# A nanobody on the acidic surface of Candida MAM33

The surface that this nanobody covered on MAM33, a mitochondrial acidic protein from Candida, had two main parts. One was a group of strands carrying an exposed aromatic ring among polar and acidic side chains. The other was a loop and an adjoining helix, where leucines lay between carboxylates. The structures and binding outcomes described here were all computed, and none was measured.

Target sequence: MLKSLPTTLRSVSVKRIASQSSRLRSSIALKSTCPRVVVPVLARSFHQTAIAFNQTPESALNEVVKAESKISEAIPNELDQVYQDFLTTSGFEVVSTPGTASVELVKKDAETGNILHVYFDIDEVTDIPTEDLAALESGDLEEEANQLDQLLCNVKILVENPSNNTGLFLNLFLQNTESSFMIDFVNVQDDVKSFIRAIKEENEFIDKFKYQGPKFAELDESLQTEFENYLVAKGIDNELADFIVAFSDFKEESEYRTWLNAVSKFLN

Starting nanobody (VHH) sequence: EVQLVESGGGLVQPGRSLTLSCAASGFTDRSVFDGWYRQAPGKQRELVAAILVDEPYYADSVKGRFTISRDNAKNSIYLQMNSLRPEDTALYYCAAIGNGKSSLYWGQGTQVTVSS

Modelled complex:
């Protein structure tokens, strides 16, 4: 789903021109993308206006907030059936806490007894200067054009072996246009219970004082291939990528509505 | 605080070589994008070489002559410039984006002048 633009682009109540809500248009016109439409949002300067007024600033702002909330709630915020079916068929269960950007998917692998954890954050998106990069050619021998999207979503995988308290951790990037993953690095966790606790309590996935493993791209080609095949066999594939994008849009809308209500409550 | 500091610019004759260095500090996460931009007087800044994740890319005007590389141990980004031409004369900037960020960090620039 395309990231919705700031309030000025999504609200009918702001102006007729601004009635073009990018979230509404994205829901109707465009496929789901990585959790945020990163439109380069230009911060606008503000200055005082010379306008006579009959309201307090709090009341005027709150009326706009309530109008935006009404517009937002007029559109159902539901996952499409295909994504609900994905959860059923894949065996992934969603763990998400309202008020946070973090999301976890959990699945038990019946064949090994391992537990697969998929972590992503609807705010953790890397904005690539694709316009500049589009003018460049790959340094590879075959001069193929680069097809990376403007957005790279960070997705983290933990394969937990509870029988011996170890884990395999993989840091991935998700390309939203191709619905595909790239492996950044792989390391082994000697005490996976402590690692999971650090994730839950501190949102800490990387101990910067530890060796993170060799650079994945520099590994022997057959080793790279078999790690990739391993992940696909565990369900880290295009369907999961599509689900992550769709769920991120769904959760962002949920959090937006919560944010609007919180602003209105503060103003009252 | 992230800082990028370029060095290695100077005056060189056409056909010669020069190596630019960019010392990076203050990144908390791995850099995802590393780039060398250049800006000639009166021109727009342009990207001439980049590393995205681990893959190098080059502008057509420099491919085969320039090589970008990264030394993670020194946290440094390099641009090897061979067979320099007068049209390579510009102020060269190092730029980078950390994982999960949406803004480029920029260096102050180092001047490269190619003339007889």
């Amino acid at each position: 789903m395309l990231k919705s633009l700031p309030t000025t682009l999504r609200s009918v109540s702001v102006k007729r021109i601004a009635s073009q809500s990018s979230r509404l248009r994205s829901s109707i016109a465009l496929k789901s993308t990585c959790p945020r439409v990163v439109v380069p949002v230009l911060a606008r300067s503000f200055h005082q206006t010379a306008i006579a007024f009959n309201q307090t600033p709090e009341s005027a702002l709150n009326e706009v907030v309530k109008a935006e909330s009404k517009i937002s709630e007029a559109i159902p915020n539901e996952l499409d059936q295909v994504y609900q079916d994905f959860l059923t068929t894949s065996g992934f269960e969603v763990v998400s806490t309202p008020g946070t950007a973090s999301v976890e998917l959990v699945k038990k692998d019946a064949e090994t007894g391992n537990i697969l954890h998929v972590y992503f954050d609807i705010d953790e998106v890397t904005d690539i200067p694709t316009e500049d990069l589009a003018a460049l050619e790959s340094g590879d021998l075959e001069e193929e054009a680069n097809q990376l999207d403007q957005l790279l979503c960070n997705v983290k995988i933990l394969v937990e072996n509870p029988s011996n308290n170890t884990g395999l951790f993989l840091n991935l990037f998700l390309q939203n246009t191709e619905s595909s993953f790239m492996i950044d690095f792989v390391n082994v966790q000697d005490d996976v219970k402590s690692f999971i606790r650090a994730i839950k309590e501190e949102n800490e996935f990387i101990d910067k004082f530890k060796y993170q493993g060799p650079k994945f791209a520099e590994l022997d080609e057959s080793l790279q291939t078999e790690f990739e095949n391993y992940l696909v066999a565990k369900g880290i594939d295009n369907e999961l990528a599509d689900f992550i994008v769709a769920f991120s849009d769904f959760k962002e809308e949920s959090e937006y509505r919560t944010w609007l209500n919180a602003v209105s409550k503060f103003l009252n | 605080e992230v800082q990028l500091v370029e060095s290695g610019g100077g005056l060189v004759q056409p056909g010669r070589s020069l190596t630019l260095s960019c010392a990076a500090s203050g990144f908390t996460d791995r850099s995802v994008f590393d780039g060398w931009y250049r800006q000639a007087p009166g021109k727009q800044r342009e990207l001439v070489a980049a590393i995205l994740v681990d893959e190098p890319y080059y502008a057509d005007s420099v491919k085969g002559r320039f090589t970008i590389s990264r030394d993670n141990a020194k946290n440094s980004i390099y641009l090897q410039m061979n067979s320099l031409r007068p049209e390579d004369t510009a102020l060269y900037y190092c730029a980078a984006i950390g994982n999960g960020k949406s803004s480029l960090y920029w260096g102050q620039g180092t001047q490269v002048t190619v003339s007889s």

Residues are numbered sequentially along each chain, without an antibody numbering scheme.

At the outset, the binder's CDR1, CDR2 and CDR3 converged on the target's Phe173, while CDR2 and nearby framework residues covered the helix from Asp132 to Glu137. Each variant was made from the best design so far and compared with it by computational prediction.

## CDR2 along the helix and the edge of CDR1

The CDR2 substitution Y58L improved the modelled interface and was carried forward. The binder's Tyr58 had shared a backbone hydrogen bond with the target's Glu137, whereas Leu58 only grazed the target's Leu136. Elsewhere, the binder's Asn99 gained a hydrogen bond to the target's Glu124. Since position 58 itself lost contact, the benefit may have been indirect.

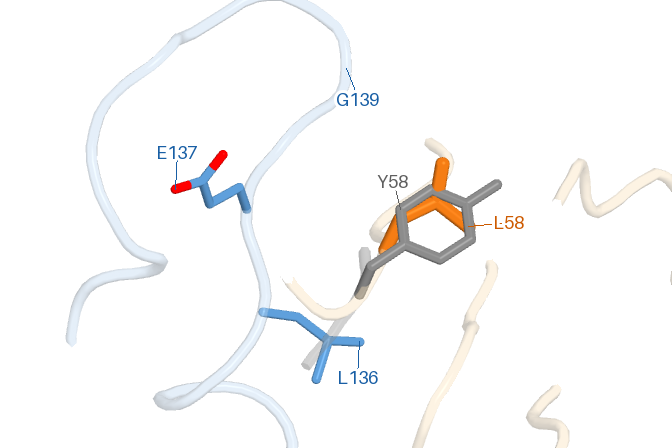
Y58L is shown with the old side chain in gray, the new one in orange and target residues Leu136, Glu137 and Gly139 in blue. Dashes in these pictures mark polar contacts in a single prediction; the text goes by what most predictions agree on, which may be fewer bonds.

At the neighboring position, A59R was strongly disfavored by the calculation and was set aside. The binder's Ala59 had rested lightly against the target's Leu136. With arginine there, the nanobody could not be placed reliably on the target, which left no contacts to explain the result.

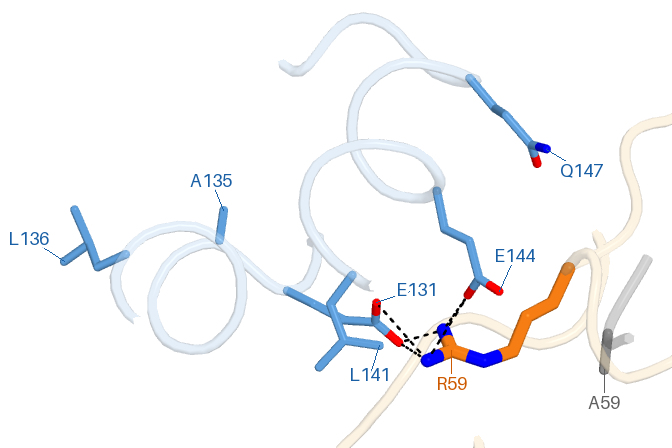
A59R is shown with nearby target residues, including Ala135, Leu136 and Glu144.

With D29F in CDR1, predicted affinity was much lower, so aspartate stayed. The binder's Asp29 had lain near the target's Glu124, and removing one of two like charges might have been expected to help. The variant, however, had no dependable binding geometry. Aspartate may have supported the shape of the loop, but the contacts did not establish a cause.

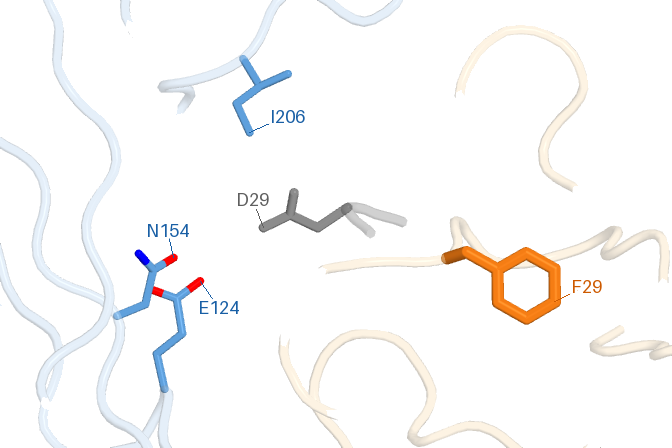
The D29F variant is laid onto the earlier design's pose, beside target residues Glu124, Asn154 and Ile206.

Y57K, in CDR2, was predicted to boost binding and joined the best design so far. The binder's Tyr57 had lain against the target's Leu133, Leu136 and Glu137, and lysine exchanged that packing for a salt bridge to Glu137. A positive charge plausibly suited this acidic helix.

The nanobody also shifted, bringing its Arg30 against the target's Phe173 and its Val53 against the target's Leu152, although Arg30 now approached the like charge of the target's Lys215. The binder's Asp29 and Asn99 disengaged from the target's Glu124, and its Ile97 left the target's Pro129.

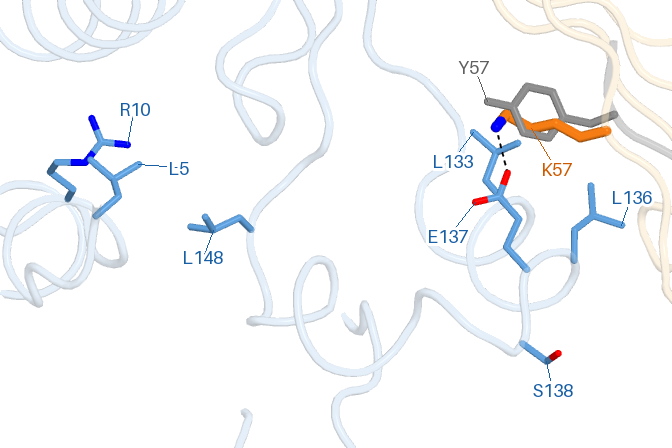
Y57K is shown among target residues that include Leu133, Leu136, Glu137 and Ser138.

A variant combining A59R in CDR2 with G98Q in CDR3 outperformed the best design so far in silico, and both substitutions were kept. Arg59 brushed the target's Ala135 as well as Leu136, and Gln98, like the glycine before it, made only glancing contact with the target's Thr126. The binder's Lys101 lost its backbone hydrogen bond to the target's Asp127. These contacts did not explain the gain, and this variant could not assign it to either substitution. Arginine had fared very differently alongside the binder's Tyr57 and Gly98, which suggested that its effect depended on the surrounding sequence.

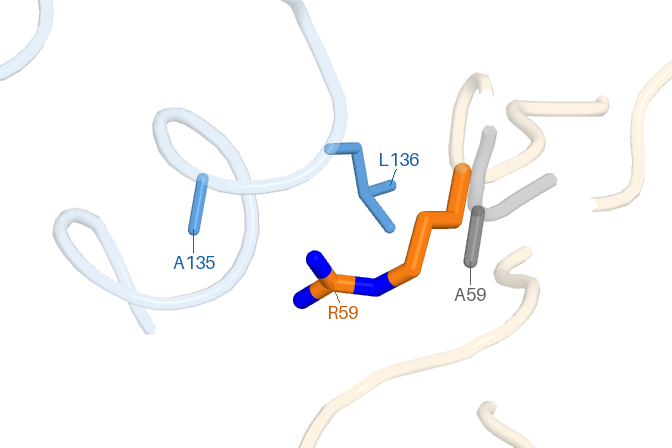
A59R is shown beside target residues Ala135 and Leu136.

## CDR1 between the loop and the strands

F33Y left predicted affinity about the same and was not adopted. Although the nanobody shifted, its Tyr33 lay against the target's Pro129 and Leu133, as Phe33 had. Aromatic rings often pair well with proline, and the added hydroxyl appeared to bring neither benefit nor cost.

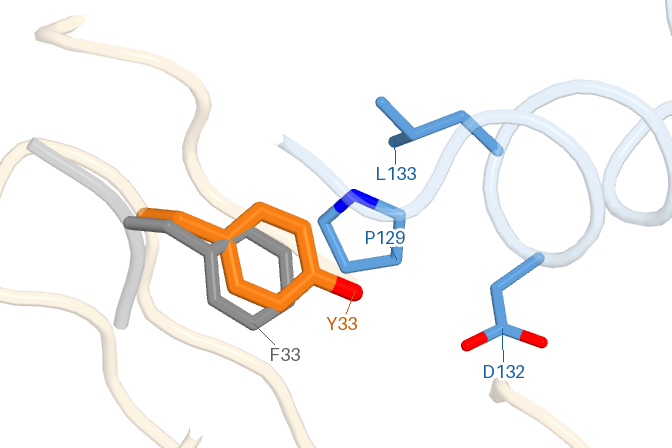
F33Y is shown with target residues Pro129, Asp132 and Leu133.

With R30H, the modelled interface deteriorated sharply, and arginine was retained. The binder's Arg30 had done two jobs, lying against the target's Phe173 and forming a salt bridge with its Asp184. Histidine, shorter and mostly uncharged, offered only a hydrogen bond to Asp184. The binder's Val53 also lost the target's Leu152, while the target's Glu124 regained both its hydrogen bond from the binder's Asn99 and its unfavorable proximity to the binder's Asp29.

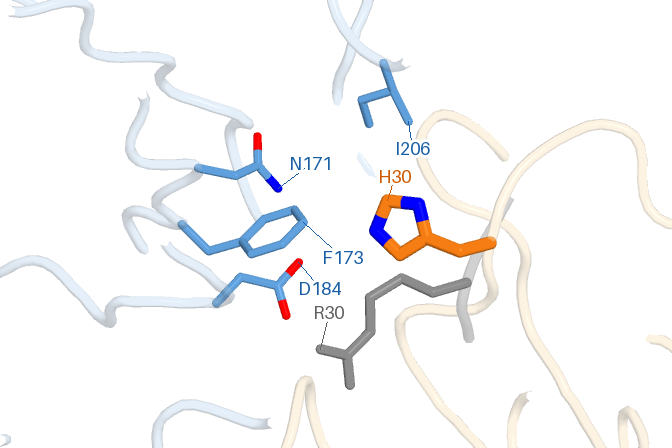
R30H is shown with target residues Asn171, Phe173, Asp184 and Ile206.

R30W, at the same position, underperformed in silico and was dropped. Tryptophan spread across the target's Asn171, Phe173 and Ile206, and the binder's Asp60 gained contact with the target's Glu137. The salt bridge to Asp184 was gone, however, and broader packing apparently could not make up for it.

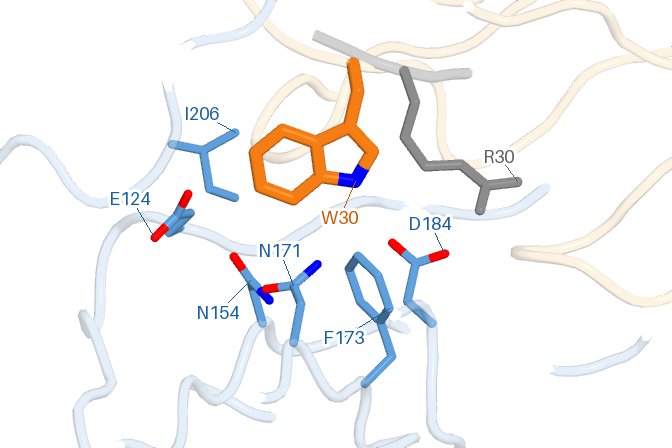
R30W is shown with target residues including Asn171, Phe173, Asp184 and Ile206.

## Charged and aromatic side chains across CDR1 and CDR2

R59Y was predicted to diminish binding greatly and was not kept. The binder's Arg59 had skimmed the target's Ala135 and Leu136, but tyrosine found no lasting partner, and the nanobody moved. Its Val32 lost the target's Thr126, its Phe33 traded the target's Leu133 for Ile128, and its framework Tyr37 lost the hydrogen bond to the target's Asp132. The penalty probably reflected this wider disturbance more than the light contacts lost at position 59.

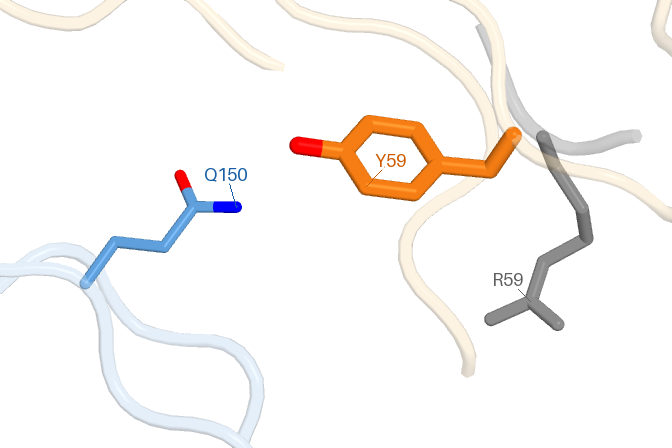
R59Y is shown near the target's Gln150, with the old binder laid onto the new pose.

K57F was strongly disfavored by the calculation, leaving lysine in place. In the best design so far, the binder's Lys57 now made only light contact with the target's Leu133, Leu136 and Glu137, without its earlier salt bridge. Phenylalanine pressed more closely against Leu136 and Glu137, and the nanobody shifted. As in the comparison with tyrosine, a positive charge near the acidic helix seemed to be worth more than a ring in contact with it.

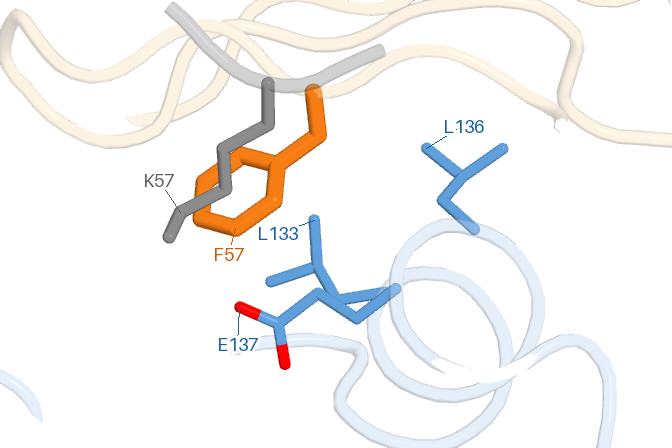
K57F is shown beside target residues Leu133, Leu136 and Glu137.

Back in CDR1, R30I gave lower predicted affinity and was set aside. Isoleucine preserved the contact with the target's Phe173 but could not form a salt bridge with Asp184. The binder's Val53 moved from the target's Leu152 to Asp184, its Asn99 met the target's Asn154, and its Asp54 lost the target's Ala217. Histidine, tryptophan and isoleucine all lacked the salt bridge, making its loss the likely common cause. Histidine also gave up Phe173, which may explain its larger penalty.

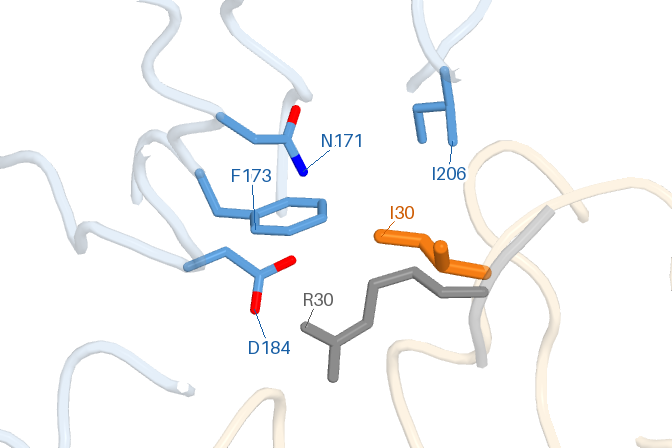
R30I is shown with target residues Asn171, Phe173, Asp184 and Ile206, with the old binder laid onto the new pose.

The F33T variant underperformed by a wide margin in silico and was discarded. The binder's Phe33 had covered the target's Pro129 and Leu133, whereas the threonine variant yielded no trustworthy arrangement of the complex. A small polar side chain probably could not cover this nonpolar patch, though no new contacts were available to check that reading.

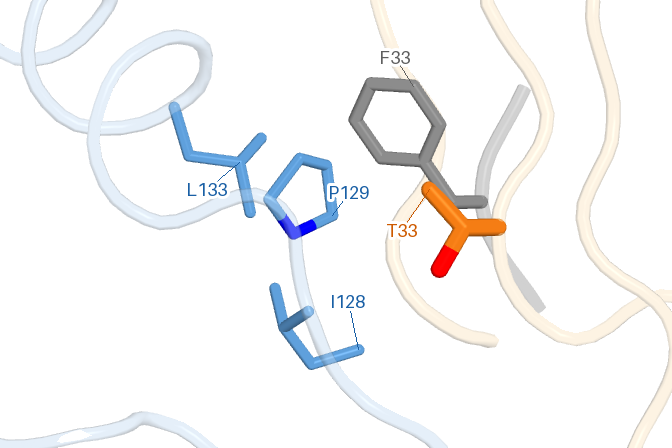
F33T is shown with target residues Ile128, Pro129 and Leu133.

With K57A in CDR2, the modelled interface deteriorated markedly, and lysine again stayed. Of lysine's light contacts along the target helix, alanine retained only the one with Leu136. The nanobody shifted, separating its Val53 from the target's Leu152 and its Ile97 from the target's Thr126. Simply removing a bulky ring therefore seemed insufficient to account for lysine's advantage, which more likely came from its charge and reach.

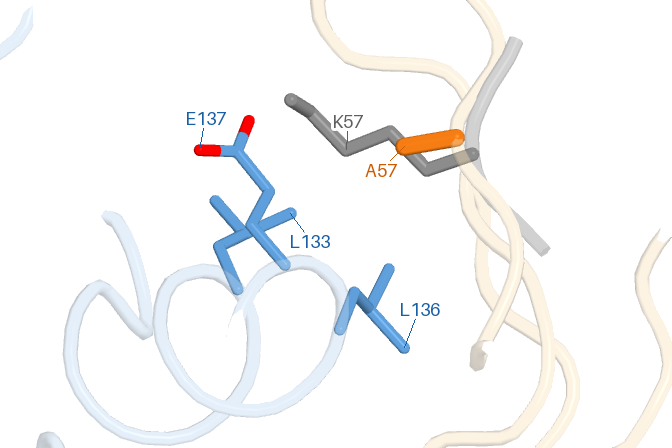
K57A is shown beside target residues Leu133, Leu136 and Glu137.

For F33L, predicted affinity was far lower, and the substitution was not carried forward. Leucine still met the target's Pro129 and Leu133, but the nanobody settled differently. Its Val53 lost the target's Leu152 and its Asp29 approached the target's Glu124, although its Lys101 recovered the backbone hydrogen bond to the target's Asp127. With tyrosine tolerated and both leucine and threonine disfavored, position 33 appeared to need a flat aromatic ring, beyond mere hydrophobicity.

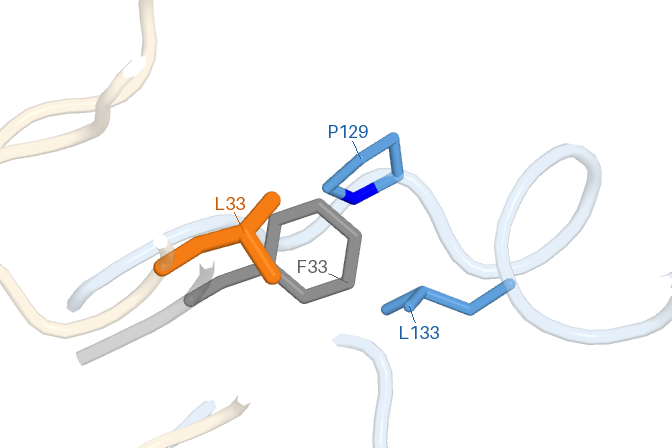
F33L is shown with target residues Pro129 and Leu133.

## The CDR3 rim and the CDR2 face

S103G, in CDR3, was favored by the calculation and became part of the best design so far. Neither serine nor glycine made a persistent contact with the target. Elsewhere, the binder's Ile97 lost its packing against the target's Thr126, and its Asn99 lost a hydrogen bond to the target's Asn154. The contacts thus did not account for the gain. Glycine permits backbone angles that other residues resist, and it may have eased the conformation of the loop.

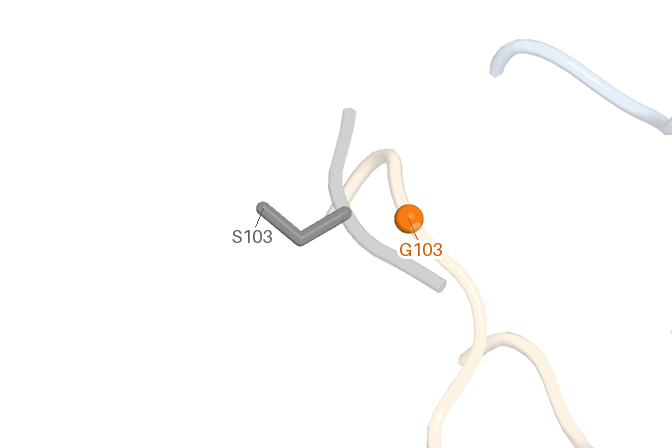
S103G is shown with no target residue close enough to be drawn.

The reversion R59A was predicted to diminish binding, so arginine remained. By this stage the binder's Arg59 lay firmly against the target's Leu136, which alanine scarcely reached. The backbone hydrogen bond between the binder's Asp60 and the target's Leu136 also disappeared. This variant isolated a contribution from Arg59 in this background, perhaps through holding the adjacent backbone against the helix. The separate effect of the binder's Gln98 remained unknown.

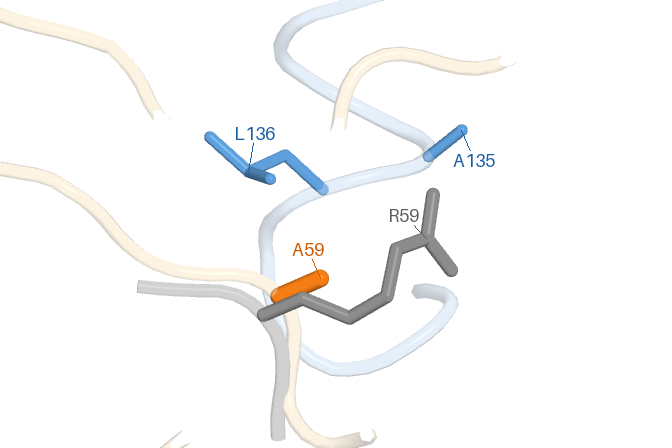
R59A is shown beside target residues Ala135 and Leu136.

Together, V53T in CDR2 and S102I in CDR3 underperformed severely in silico, and neither was kept. The binder's Val53 had nestled among the target's Leu152, Phe173 and Met182, while its Ser102 had only grazed the target's Asp127. The variant could not be positioned with any certainty. Threonine resembles valine in shape but would bring a hydroxyl into a nonpolar cluster. That was a plausible cost, although it could not be separated from the effect of Ile102.

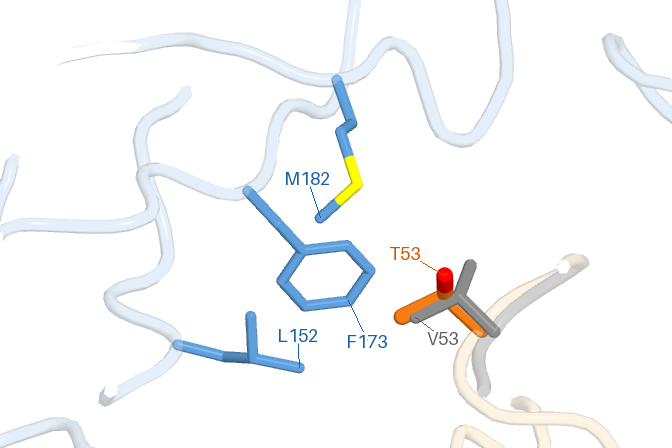
V53T is shown with target residues Leu152, Phe173 and Met182.

## The interface as a whole

The best design overall carried Y57K, Y58L, A59R, G98Q and S103G. It far outperformed the starting nanobody in silico, and its interface was predicted with confidence.

Final sequence: EVQLVESGGGLVQPGRSLTLSCAASGFTDRSVFDGWYRQAPGKQRELVAAILVDEPKLRDSVKGRFTISRDNAKNSIYLQMNSLRPEDTALYYCAAIQNGKSGLYWGQGTQVTVSS

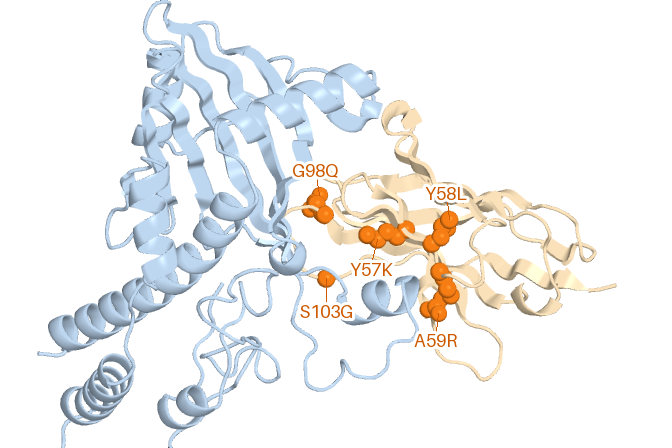
The whole final complex is shown with the target in pale blue, the binder in pale orange and the side chains that differ from the start as orange spheres.

On the target's strands, the predictions favored nonpolar cover with a positive charge at its edge. The binder's Val32 and Val53 lay against the target's Leu152 and Phe173, and its Arg30 both touched Phe173 and paired with the target's Asp184. Over the target's Pro129 and Leu133, the predictions favored an aromatic ring, phenylalanine or tyrosine, at binder position 33.

Along the acidic helix, they favored long, basic side chains at binder positions 57 and 59 with leucine between them, although Arg59 helped only in designs that also held Lys57 and Gln98. Glycine was preferred to serine at position 103, away from the target. Several binder residues that were never varied also supported the modelled interface. Tyr37 and Asp60 formed hydrogen bonds to the target's Asp132 and Leu136, respectively, Leu47 covered the helix, and Asn99 and Gly100 formed hydrogen bonds to the target's Thr126.

The changes to avoid, by these predictions, were uncharged replacements at binder positions 30 and 57, loss of the ring at 33, phenylalanine at 29, tyrosine or alanine in place of an established Arg59, and the pairing of Thr53 with Ile102. Extra packing at positions 30 and 57 did not compensate for lost charge, and the calculations favored a binder that covered the nonpolar patches of MAM33 while keeping basic side chains near the carboxylates around them.